# Side-chain substitutions in a minibinder against a DUF922 domain

A tryptophan, held in a loop near a long β-strand, is the most distinctive residue of the site studied here. The target is a DUF922 domain-containing protein from Sphingomonadales, and its partner is a 66-residue minibinder. Every structure and binding outcome described comes from computation rather than experiment.

Target sequence: MSFILALTLSAMADVPAIPVTEHRTRLDHSGRSLEIHYRGQVSLVTRQIGSVTKAGTPSTLRCLWRADIDLRREAQSGAGVRLARGIDREGVLEGSRSGWCDAHRTSIAREVAGRADQIQAQVRALAQEDHDMLKSEFERTTGNRDG

Starting binder: QNDDDNIILLSEKENLEDGKAKFYAYVKENGKLKPVEVSKEVFKRLYEKYKDNPKELTEEDIKELQ

Modelled complex:
């Protein structure tokens, strides 16, 4: 009798997990090749807003939410130079729910997880925007050029 | 309905990778709303106390629940 050993795969299917976003690339600058790793962490920000009726029942409560990316970059050259930077982008995804934020936490987290492709696209865009800053950091760290 | 009737009570920022979160209550000071970081315990007490009767919070409201 063969039992299918149910590994914990089913636990992964029910958890609203946001995949860690990563992006690896390379930048050639001043005759040197920089290997670059971007690692993003996603945060969910919620704000409870609304008004109160005379009856004590909230009639216009809304939960505003946004997803923010905190991106960490590490770049290395073959000469052992290591350049790290934090890069933030707020509001890469936004939305709202009616009512109390506490009642919607899981559904919002699932919506964010379901848009992982948009999050990854934002990570790639931030990486591209970072190239000029990385070049400047590299020039400063290598002693103003071999000149 | 409009900005004049809106009350901003509470905010939370959660890192979705590790589940760590920071909690904020909004208070009105000198006519402006500002976020004040609070512990998770104070955040929960504020939520339970005001969820059915929201109001603009003050620093004193927060201190009472410390």
């Amino acid at each position: 009798m063969s039992f299918i050993l149910a590994l914990t795969l089913s636990a992964m299917a029910d958890v609203p997990a946001i995949p860690v976003t990563e992006h690896r690339t390379r930048l050639d600058h001043s005759g040197r090749s920089l290997e670059i790793h971007y690692r993003g962490q996603v945060s969910l920000v919620t704000r409870q807003i609304g008004s109160v009726t005379k009856a004590g029942t909230p009639s216009t409560l809304r939960c505003l939410w946004r997803a923010d990316i905190d991106l960490r970059r590490e770049a290395q050259s073959g000469a052992g130079v290591r350049l790290a930077r934090g890069i933030d982008r707020e509001g890469v995804l936004e939305g709202s729910r009616s009512g109390w934020c506490d009642a919607h936490r899981t559904s919002i987290a699932r919506e964010v997880a379901g848009r992982a492709d948009q999050i990854q696209a934002q990570v790639r865009a931030l990486a591209q925007e970072d190239h000029d800053m990385l070049k400047s950091e590299f020039e400063r760290t290598t002693g103003n050029r071999d000149g | 309905q409009n900005d004049d009737d809106n009350i901003i009570l509470l905010s939370e920022k959660e890192n979705l990778e590790d589940g760590k979160a920071k909690f904020y209550a909004y208070v009105k000071e000198n006519g402006k709303l500002k976020p004040v970081e609070v512990s998770k315990e104070v955040f929960k007490r504020l939520y339970e106390k005001y969820k059915d009767n929201p109001k603009e919070l003050t620093e004193e409201d927060i201190k009472e629940l410390q």

The binder's first strand initially pairs with the target strand running from Val42 to Gly50, while its first helix rests against target Trp100. A script chooses the substitutions, and each mutant is compared with the parent sequence, meaning the best design so far.

## Asparagine 15 to glutamate

Binder Asn15, in the pairing strand, only grazes target Gln41, Val42 and Ser43. With glutamate in its place, the predicted result is impaired binding, and the parent stays. Glutamate grazes the same residues, so the contacts offer no explanation.

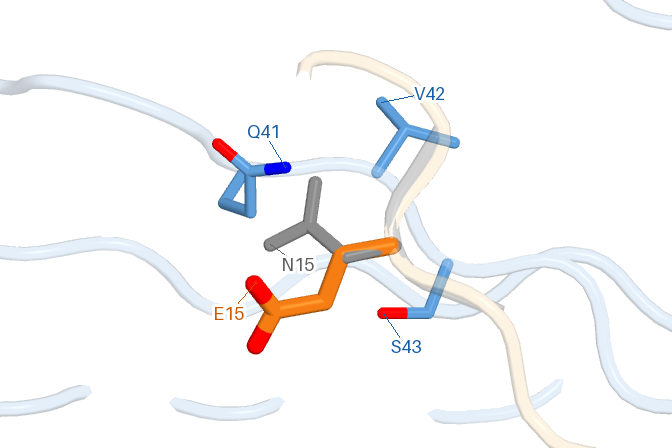
Asparagine 15 to glutamate beside Gln41, Val42 and Ser43, with the old side chain gray, the new one orange and target residues blue. Here and below, any dashes link polar atoms that lie close in one sampled model; the discussion ignores those that don't recur across predictions.

## Leucine 10 to proline, glutamate 17 to glutamine, tyrosine 50 to leucine

Binder Leu10 hydrogen-bonds through its backbone to target Gln48. Glu17, in the following loop, meets target Val20, Arg39 and Gln41, and helical Tyr50 skims Trp100. These substitutions make for a far worse predicted binder and are dropped. No reliable bound arrangement emerges. Proline, which lacks an amide hydrogen, plausibly interrupts strand pairing, although it is not tested alone here.

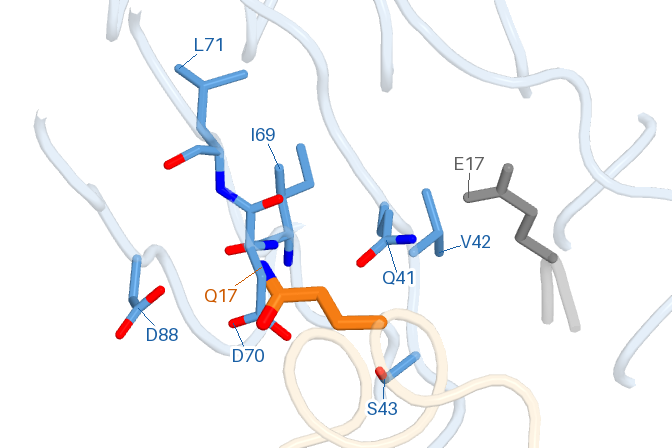
Glutamate 17 to glutamine, laid onto the parent's pose near target Gln41, Val42 and Ser43.

## Serine 11 to aspartate, glutamate 12 to aspartate, leucine 16 to methionine, tyrosine 26 to valine

Binder Ser11 and Glu12 hydrogen-bond to target Thr46, and Glu12 forms a salt bridge with Arg105. Leu16 lies against target Ile18, Val42 and Leu44, while Tyr26 bonds to Arg47. This set pushes predicted binding sharply downward and is discarded. The complex is too uncertain to interpret, though aspartate's low strand propensity may contribute.

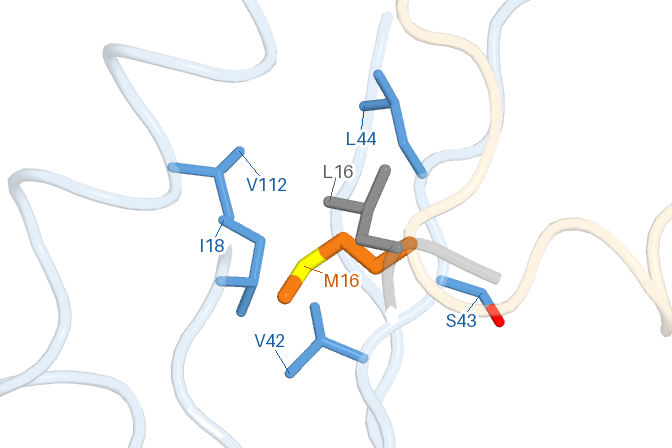
Leucine 16 to methionine, laid onto the parent's pose among target Ile18, Val42, Leu44 and Val112.

## Aspartate 5 to valine, leucine 10 to valine, glutamate 14 to tyrosine, lysine 51 to threonine

Binder Asp5 brushes target Gly50 and Ser51, Leu10 pairs with Gln48, Glu14 pairs with Leu44 and bridges to Arg105, and Lys51 rests on Trp100. The mutant is a large predicted regression from the parent, which is retained. It cannot be placed dependably on the target, and no single cause can be assigned.

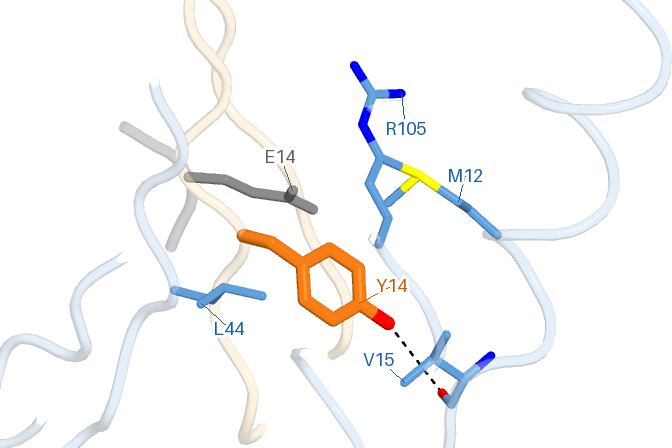
Glutamate 14 to tyrosine near target Leu44 and Arg105.

## Aspartate 3 to proline, leucine 10 to phenylalanine, glutamate 14 to leucine, tyrosine 47 to histidine

Binder Asp3 has no lasting contact, Leu10 and Glu14 engage the target as above, and Tyr47 lies against target Trp100 and Asp102. Predicted binding is enhanced, and this mutant becomes the parent.

Phe10 keeps the backbone bond and adds packing on target Gln48, as does neighbouring Leu9. Leu14 gives up the salt bridge, His47 retains Trp100, and Pro3 remains free. Better coverage of the target strand may outweigh the lost charge pair, but the credit belongs to the set.

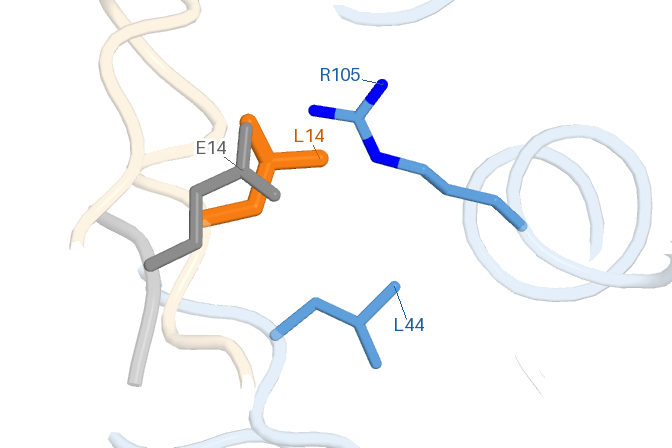
Glutamate 14 to leucine beside target Leu44 and Arg105.

## Glutamine 1 to alanine, leucine 14 to phenylalanine, glutamate 17 to leucine, lysine 51 to alanine

Binder Gln1 makes no stable contact, Leu14 pairs with target Leu44, Glu17 bonds to Arg39 and Gln41, and Lys51 touches Trp100. The combination makes for a worse predicted binder and is set aside. Phe14 reaches target Val15, Leu17 trades polar bonds for packing on Pro19, Val20 and Gln41, and Ala51 still meets Trp100. Binder Glu12 now approaches target Asp102, so repulsion may offset the new packing.

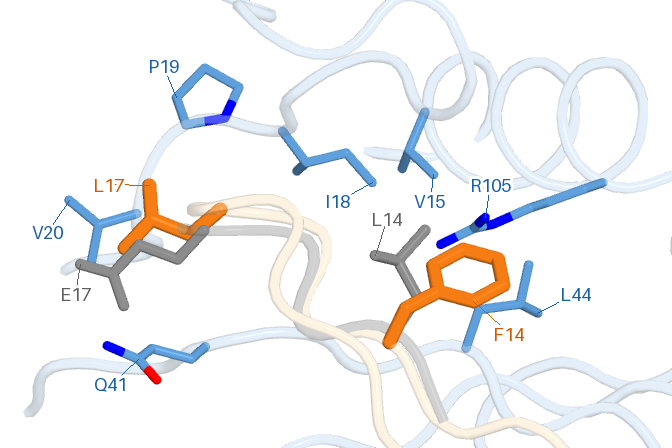
Glutamate 17 to leucine and leucine 14 to phenylalanine near target Val15, Pro19, Val20, Gln41 and Leu44.

## Leucine 16 to isoleucine

Binder Leu16 occupies a hydrophobic patch formed by target Ile18, Val42, Leu44 and Val112. Isoleucine pushes predicted binding steeply downward, so leucine stays. The isomer keeps the backbone bond to Val42 but no longer packs against it, and binder Ile7 and Ile8 lose contacts further along. Branching next to the backbone probably fits this patch poorly.

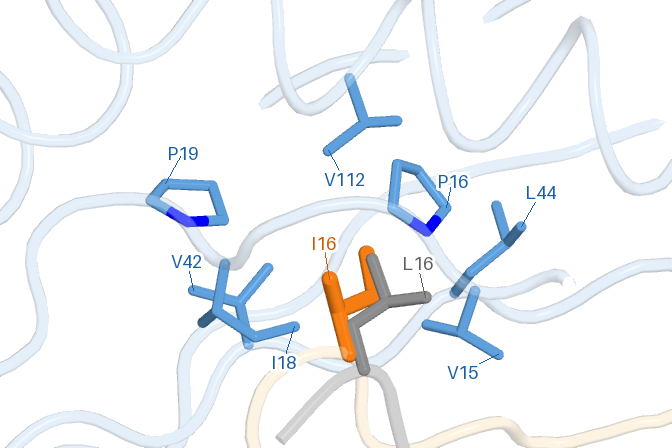
Leucine 16 to isoleucine among target Ile18, Val42, Leu44 and Val112.

## Leucine 9 to histidine, phenylalanine 10 to threonine, glycine 19 to tyrosine

Binder Leu9 and Phe10 both pair with and cover target Gln48, while Gly19, in the second strand, scarcely reaches target Met12. The mutant is predicted to fall far behind the parent and is not kept. No trustworthy complex results, perhaps because more polar residues replace the hydrophobic pair at the strand's centre.

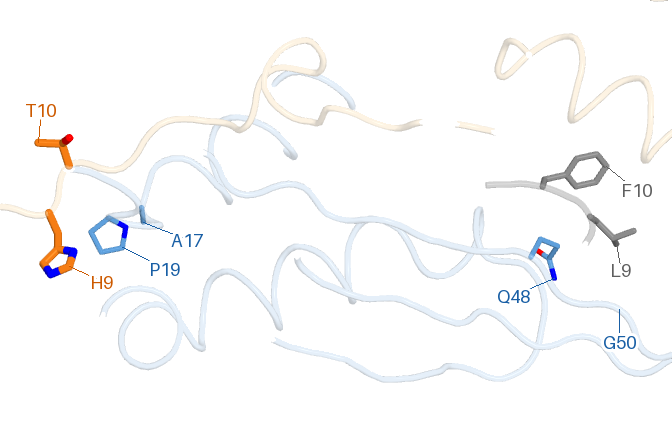
Phenylalanine 10 to threonine and leucine 9 to histidine, laid onto the parent's pose near target Gln48 and Gly50.

## Leucine 14 to histidine

Binder Leu14 contributes only backbone pairing with target Leu44. Changing it to histidine enhances predicted binding, giving a new parent. His14 preserves the pairing and packs on target Arg105, while binder Phe10 and Pro54 gain contact with Trp100. A flat, polar ring may suit the arginine's surroundings better than an aliphatic chain does.

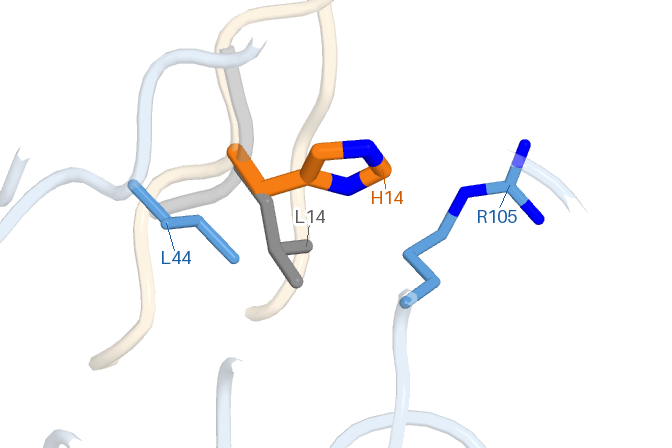
Leucine 14 to histidine beside target Leu44 and Arg105.

## Leucine 9 to methionine, phenylalanine 10 to isoleucine, asparagine 15 to glutamate, proline 54 to glutamine

Binder Leu9 and Phe10 cover target Gln48 and Trp100, Asn15 lightly touches the target strand, and Pro54, in a loop, meets Pro58 and Trp100. The substitutions make for a much worse predicted binder and are rejected. The binder shifts: Met9 moves to target Arg47 and Ile49, Ile10 keeps only its backbone bond, and Gln54 and His47 leave Trp100. Uncovering the tryptophan and loosening the pairing probably both contribute.

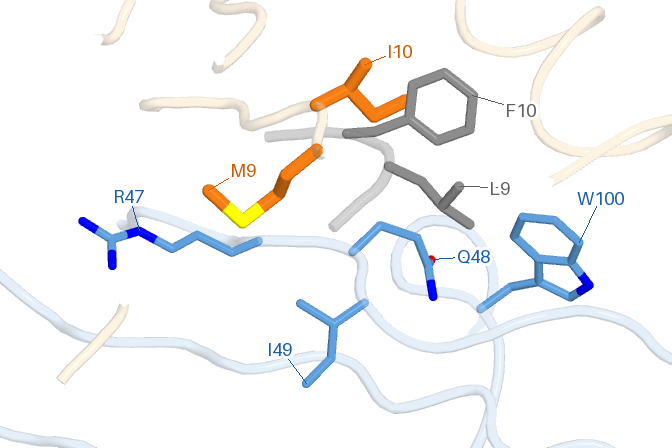
Phenylalanine 10 to isoleucine and leucine 9 to methionine near target Arg47, Gln48, Ile49 and Trp100.

## Asparagine 6 to aspartate, isoleucine 7 to tyrosine, glutamate 17 to alanine

Binder Asn6 skims target Ile49 to Ser51, Ile7 pairs with Gly50 and touches Val52, and Glu17 engages Val20, Arg39 and Gln41. These changes push predicted binding upward and are carried forward.

Asp6 packs on target Ile49, hydrogen-bonds to Ser51 and forms a salt bridge with Arg62. Tyr7 spreads across Gly50, Ser51 and Val52, where glycine leaves room for a ring. Ala17 makes little contact, and binder Asn15 now bonds to Gln41. A firmer start to the strand likely compensates for losing the glutamate.

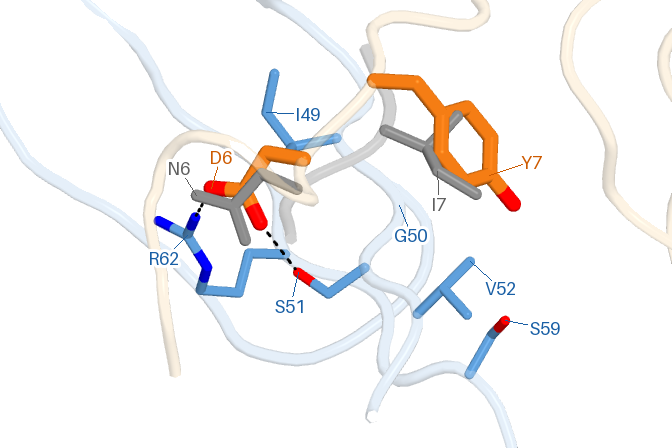
Isoleucine 7 to tyrosine and asparagine 6 to aspartate against target Ile49, Gly50, Ser51, Val52 and Arg62.

## Aspartate 5 to asparagine, aspartate 6 to glutamate, alanine 17 to lysine, histidine 47 to phenylalanine

Binder Asp5 and Ala17 make only glancing contacts, Asp6 holds target Ile49, Ser51 and Arg62, and His47 lies on Trp100 and Asp102. The prediction is essentially no change from the parent, which stays. Asn5 pairs with target Val52, Glu6 keeps the salt bridge but loses Ser51, and Phe47 preserves the histidine's contacts. Lys17 packs on target Val20 and Gln41 but nears the like charge of Arg39. Gains and losses may cancel.

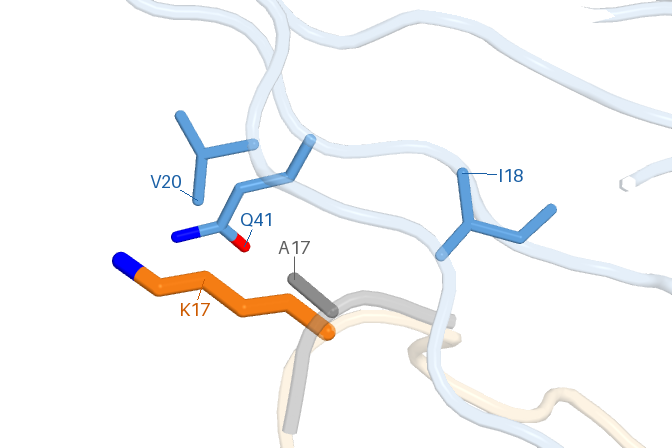
Alanine 17 to lysine near target Ile18, Val20 and Gln41.

## Glutamate 12 to proline

Binder Glu12 pairs with target Thr46 and bridges to Arg105. Proline severely impairs predicted binding and is not adopted. No credible complex is obtained, probably because the substitution removes both a backbone hydrogen-bond donor and a complementary charge.

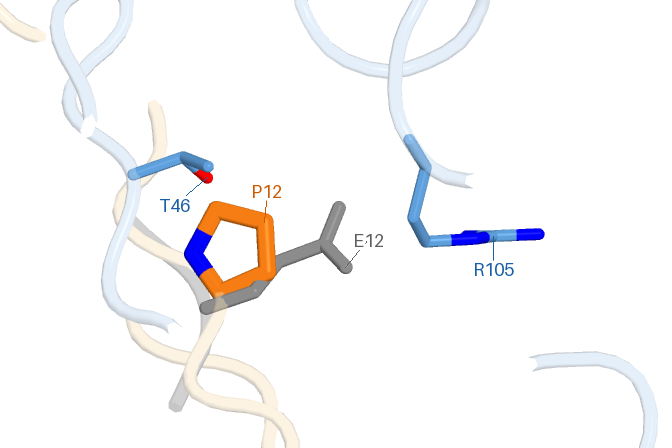
Glutamate 12 to proline beside target Thr46 and Arg105.

## Asparagine 15 to glutamate in the current parent

Binder Asn15 now hydrogen-bonds to target Gln41. Glutamate makes for a worse predicted binder, so asparagine remains. That bond disappears, as does the packing of binder Leu16 on target Val112. Because glutamate also fared worse before the bond existed, its loss cannot be the whole explanation.

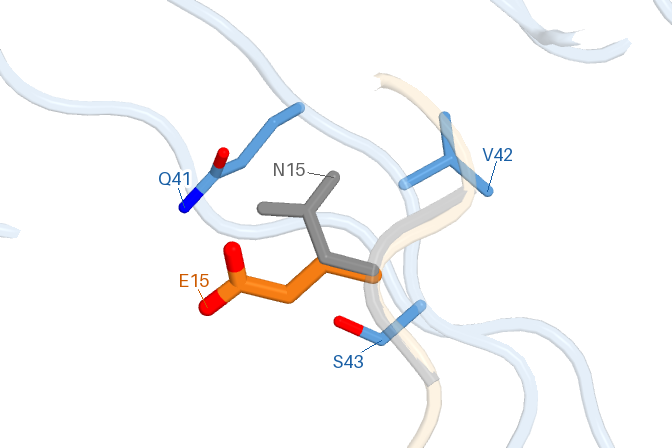
Asparagine 15 to glutamate beside target Gln41, Val42 and Ser43.

## Aspartate 5 to threonine, aspartate 6 to asparagine, phenylalanine 10 to threonine, lysine 44 to threonine

Binder Asp5 skims the target, Asp6 engages Ile49, Ser51 and Arg62, Phe10 covers Gln48 and Trp100, and helical Lys44 has no persistent partner. The set pushes predicted binding far downward and is discarded. Asn6 loses the aspartate's interactions, Thr10 keeps only backbone pairing, and binder Leu9 loses its bond to Gln48. Removing both the charge and the ring probably loosens the strand.

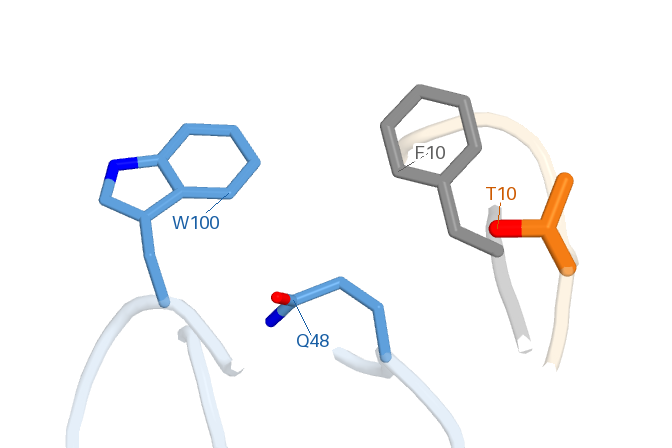
Phenylalanine 10 to threonine near target Gln48 and Trp100.

## Leucine 16 to valine

Binder Leu16 fills its hydrophobic patch and bonds to the backbones of target Ile18 and Val42. Valine is a large predicted regression from the parent, and leucine is kept. Val16 no longer reaches target Leu44 or Val112 and loses the bond to Ile18. Taken with the isoleucine mutant, this suggests that the patch needs leucine's shape as well as its length.

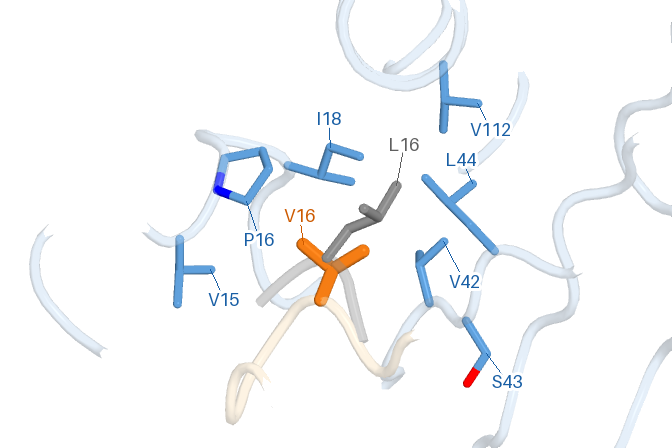
Leucine 16 to valine among target Ile18, Val42, Leu44 and Val112.

## Tyrosine 7 to phenylalanine, leucine 9 to asparagine, histidine 47 to glutamine

Binder Tyr7 covers target Gly50 to Val52, Leu9 pairs with Gln48, and His47 meets Trp100 and Asp102. Predicted binding is impaired, and the parent stands. The binder slides, with Ile8 taking over the bond to target Gly50, Asn9 bonding to Arg47, and Gln47 losing contact. The strand appears to slip out of register, though no substitution is isolated.

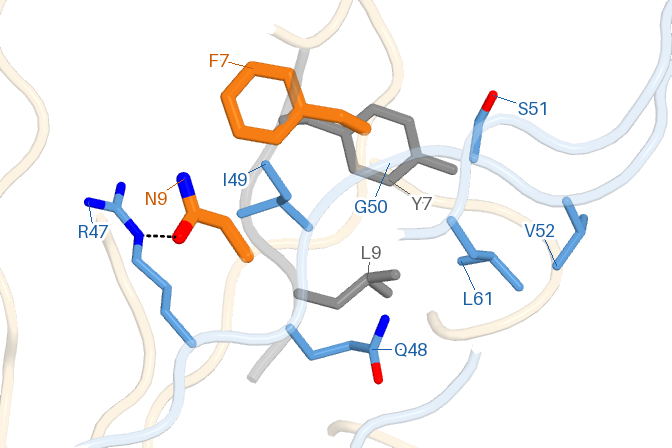
Tyrosine 7 to phenylalanine and leucine 9 to asparagine along target Arg47 to Val52.

## Leucine 9 to histidine

Binder Leu9 pairs with and packs on target Gln48. Histidine makes for a far worse predicted binder and is dropped. Like asparagine, it bonds to target Arg47 instead, and binder Ile8 replaces Tyr7 opposite Gly50. A polar side chain here therefore seems to disturb the register.

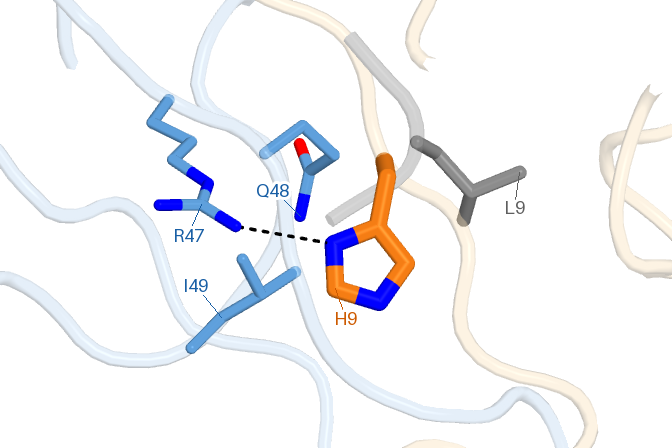
Leucine 9 to histidine near target Arg47, Gln48 and Ile49, with the parent laid onto the new pose.

## Leucine 9 to tyrosine

Binder Leu9 again starts against target Gln48. Tyrosine pushes predicted binding downward, leaving the parent in place. Tyr9 packs on target Ile49 but abandons Gln48, and binder Asp6 loses its bond to Ser51. Every replacement with an interpretable complex loses the Gln48 pairing, suggesting that leucine's fit helps align the backbone.

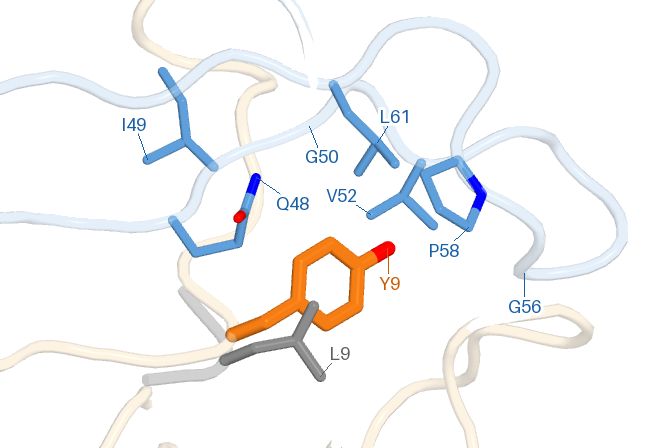
Leucine 9 to tyrosine near target Gln48, Ile49 and Gly50.

## What the target asks of a binder

The best design carries Pro3, Asp6, Tyr7, Phe10, His14, Ala17 and His47. Its interface is modelled with confidence, and it is predicted to bind far better than the starting sequence.

Final binder: QNPDDDYILFSEKHNLADGKAKFYAYVKENGKLKPVEVSKEVFKRLHEKYKDNPKELTEEDIKELQ

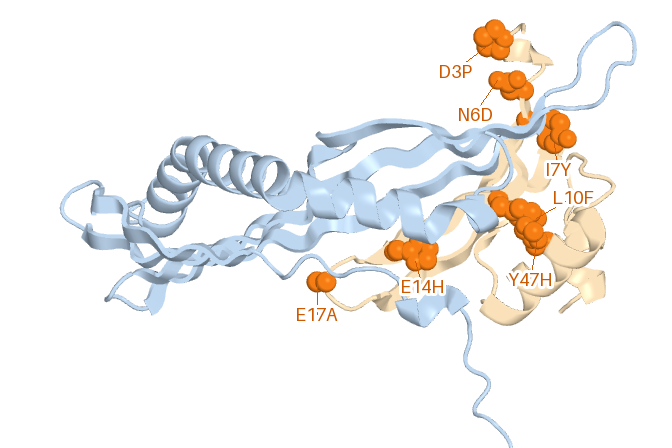
The final complex, with the target pale blue, the binder pale orange and side chains that differ from the start as orange spheres.

The predictions favor a binder strand paired in register with target Val42 to Gly50 and anchored at both ends. At one end they favor an acidic residue at binder position 6, facing target Arg62, and tyrosine at 7, over Gly50 to Val52. At the other they favor leucine at 16, in the patch of target Ile18, Val42, Leu44 and Val112.

Between these anchors, the preferred binder residues are leucine at 9 against target Gln48, phenylalanine at 10 across Gln48 and Trp100, glutamate at 12 and histidine at 14 near Arg105, and asparagine at 15 beside Gln41. A ring at binder position 47 maintains contact with Trp100. Only the preferences at 9, 12, 14, 15 and 16 rest on single substitutions, and the others are inferred from combinations.

The predictions disfavor proline within the paired strand, polar or aromatic replacements for Leu9, glutamate at 15, β-branched residues at 16, and combinations that strip away the ring at 10.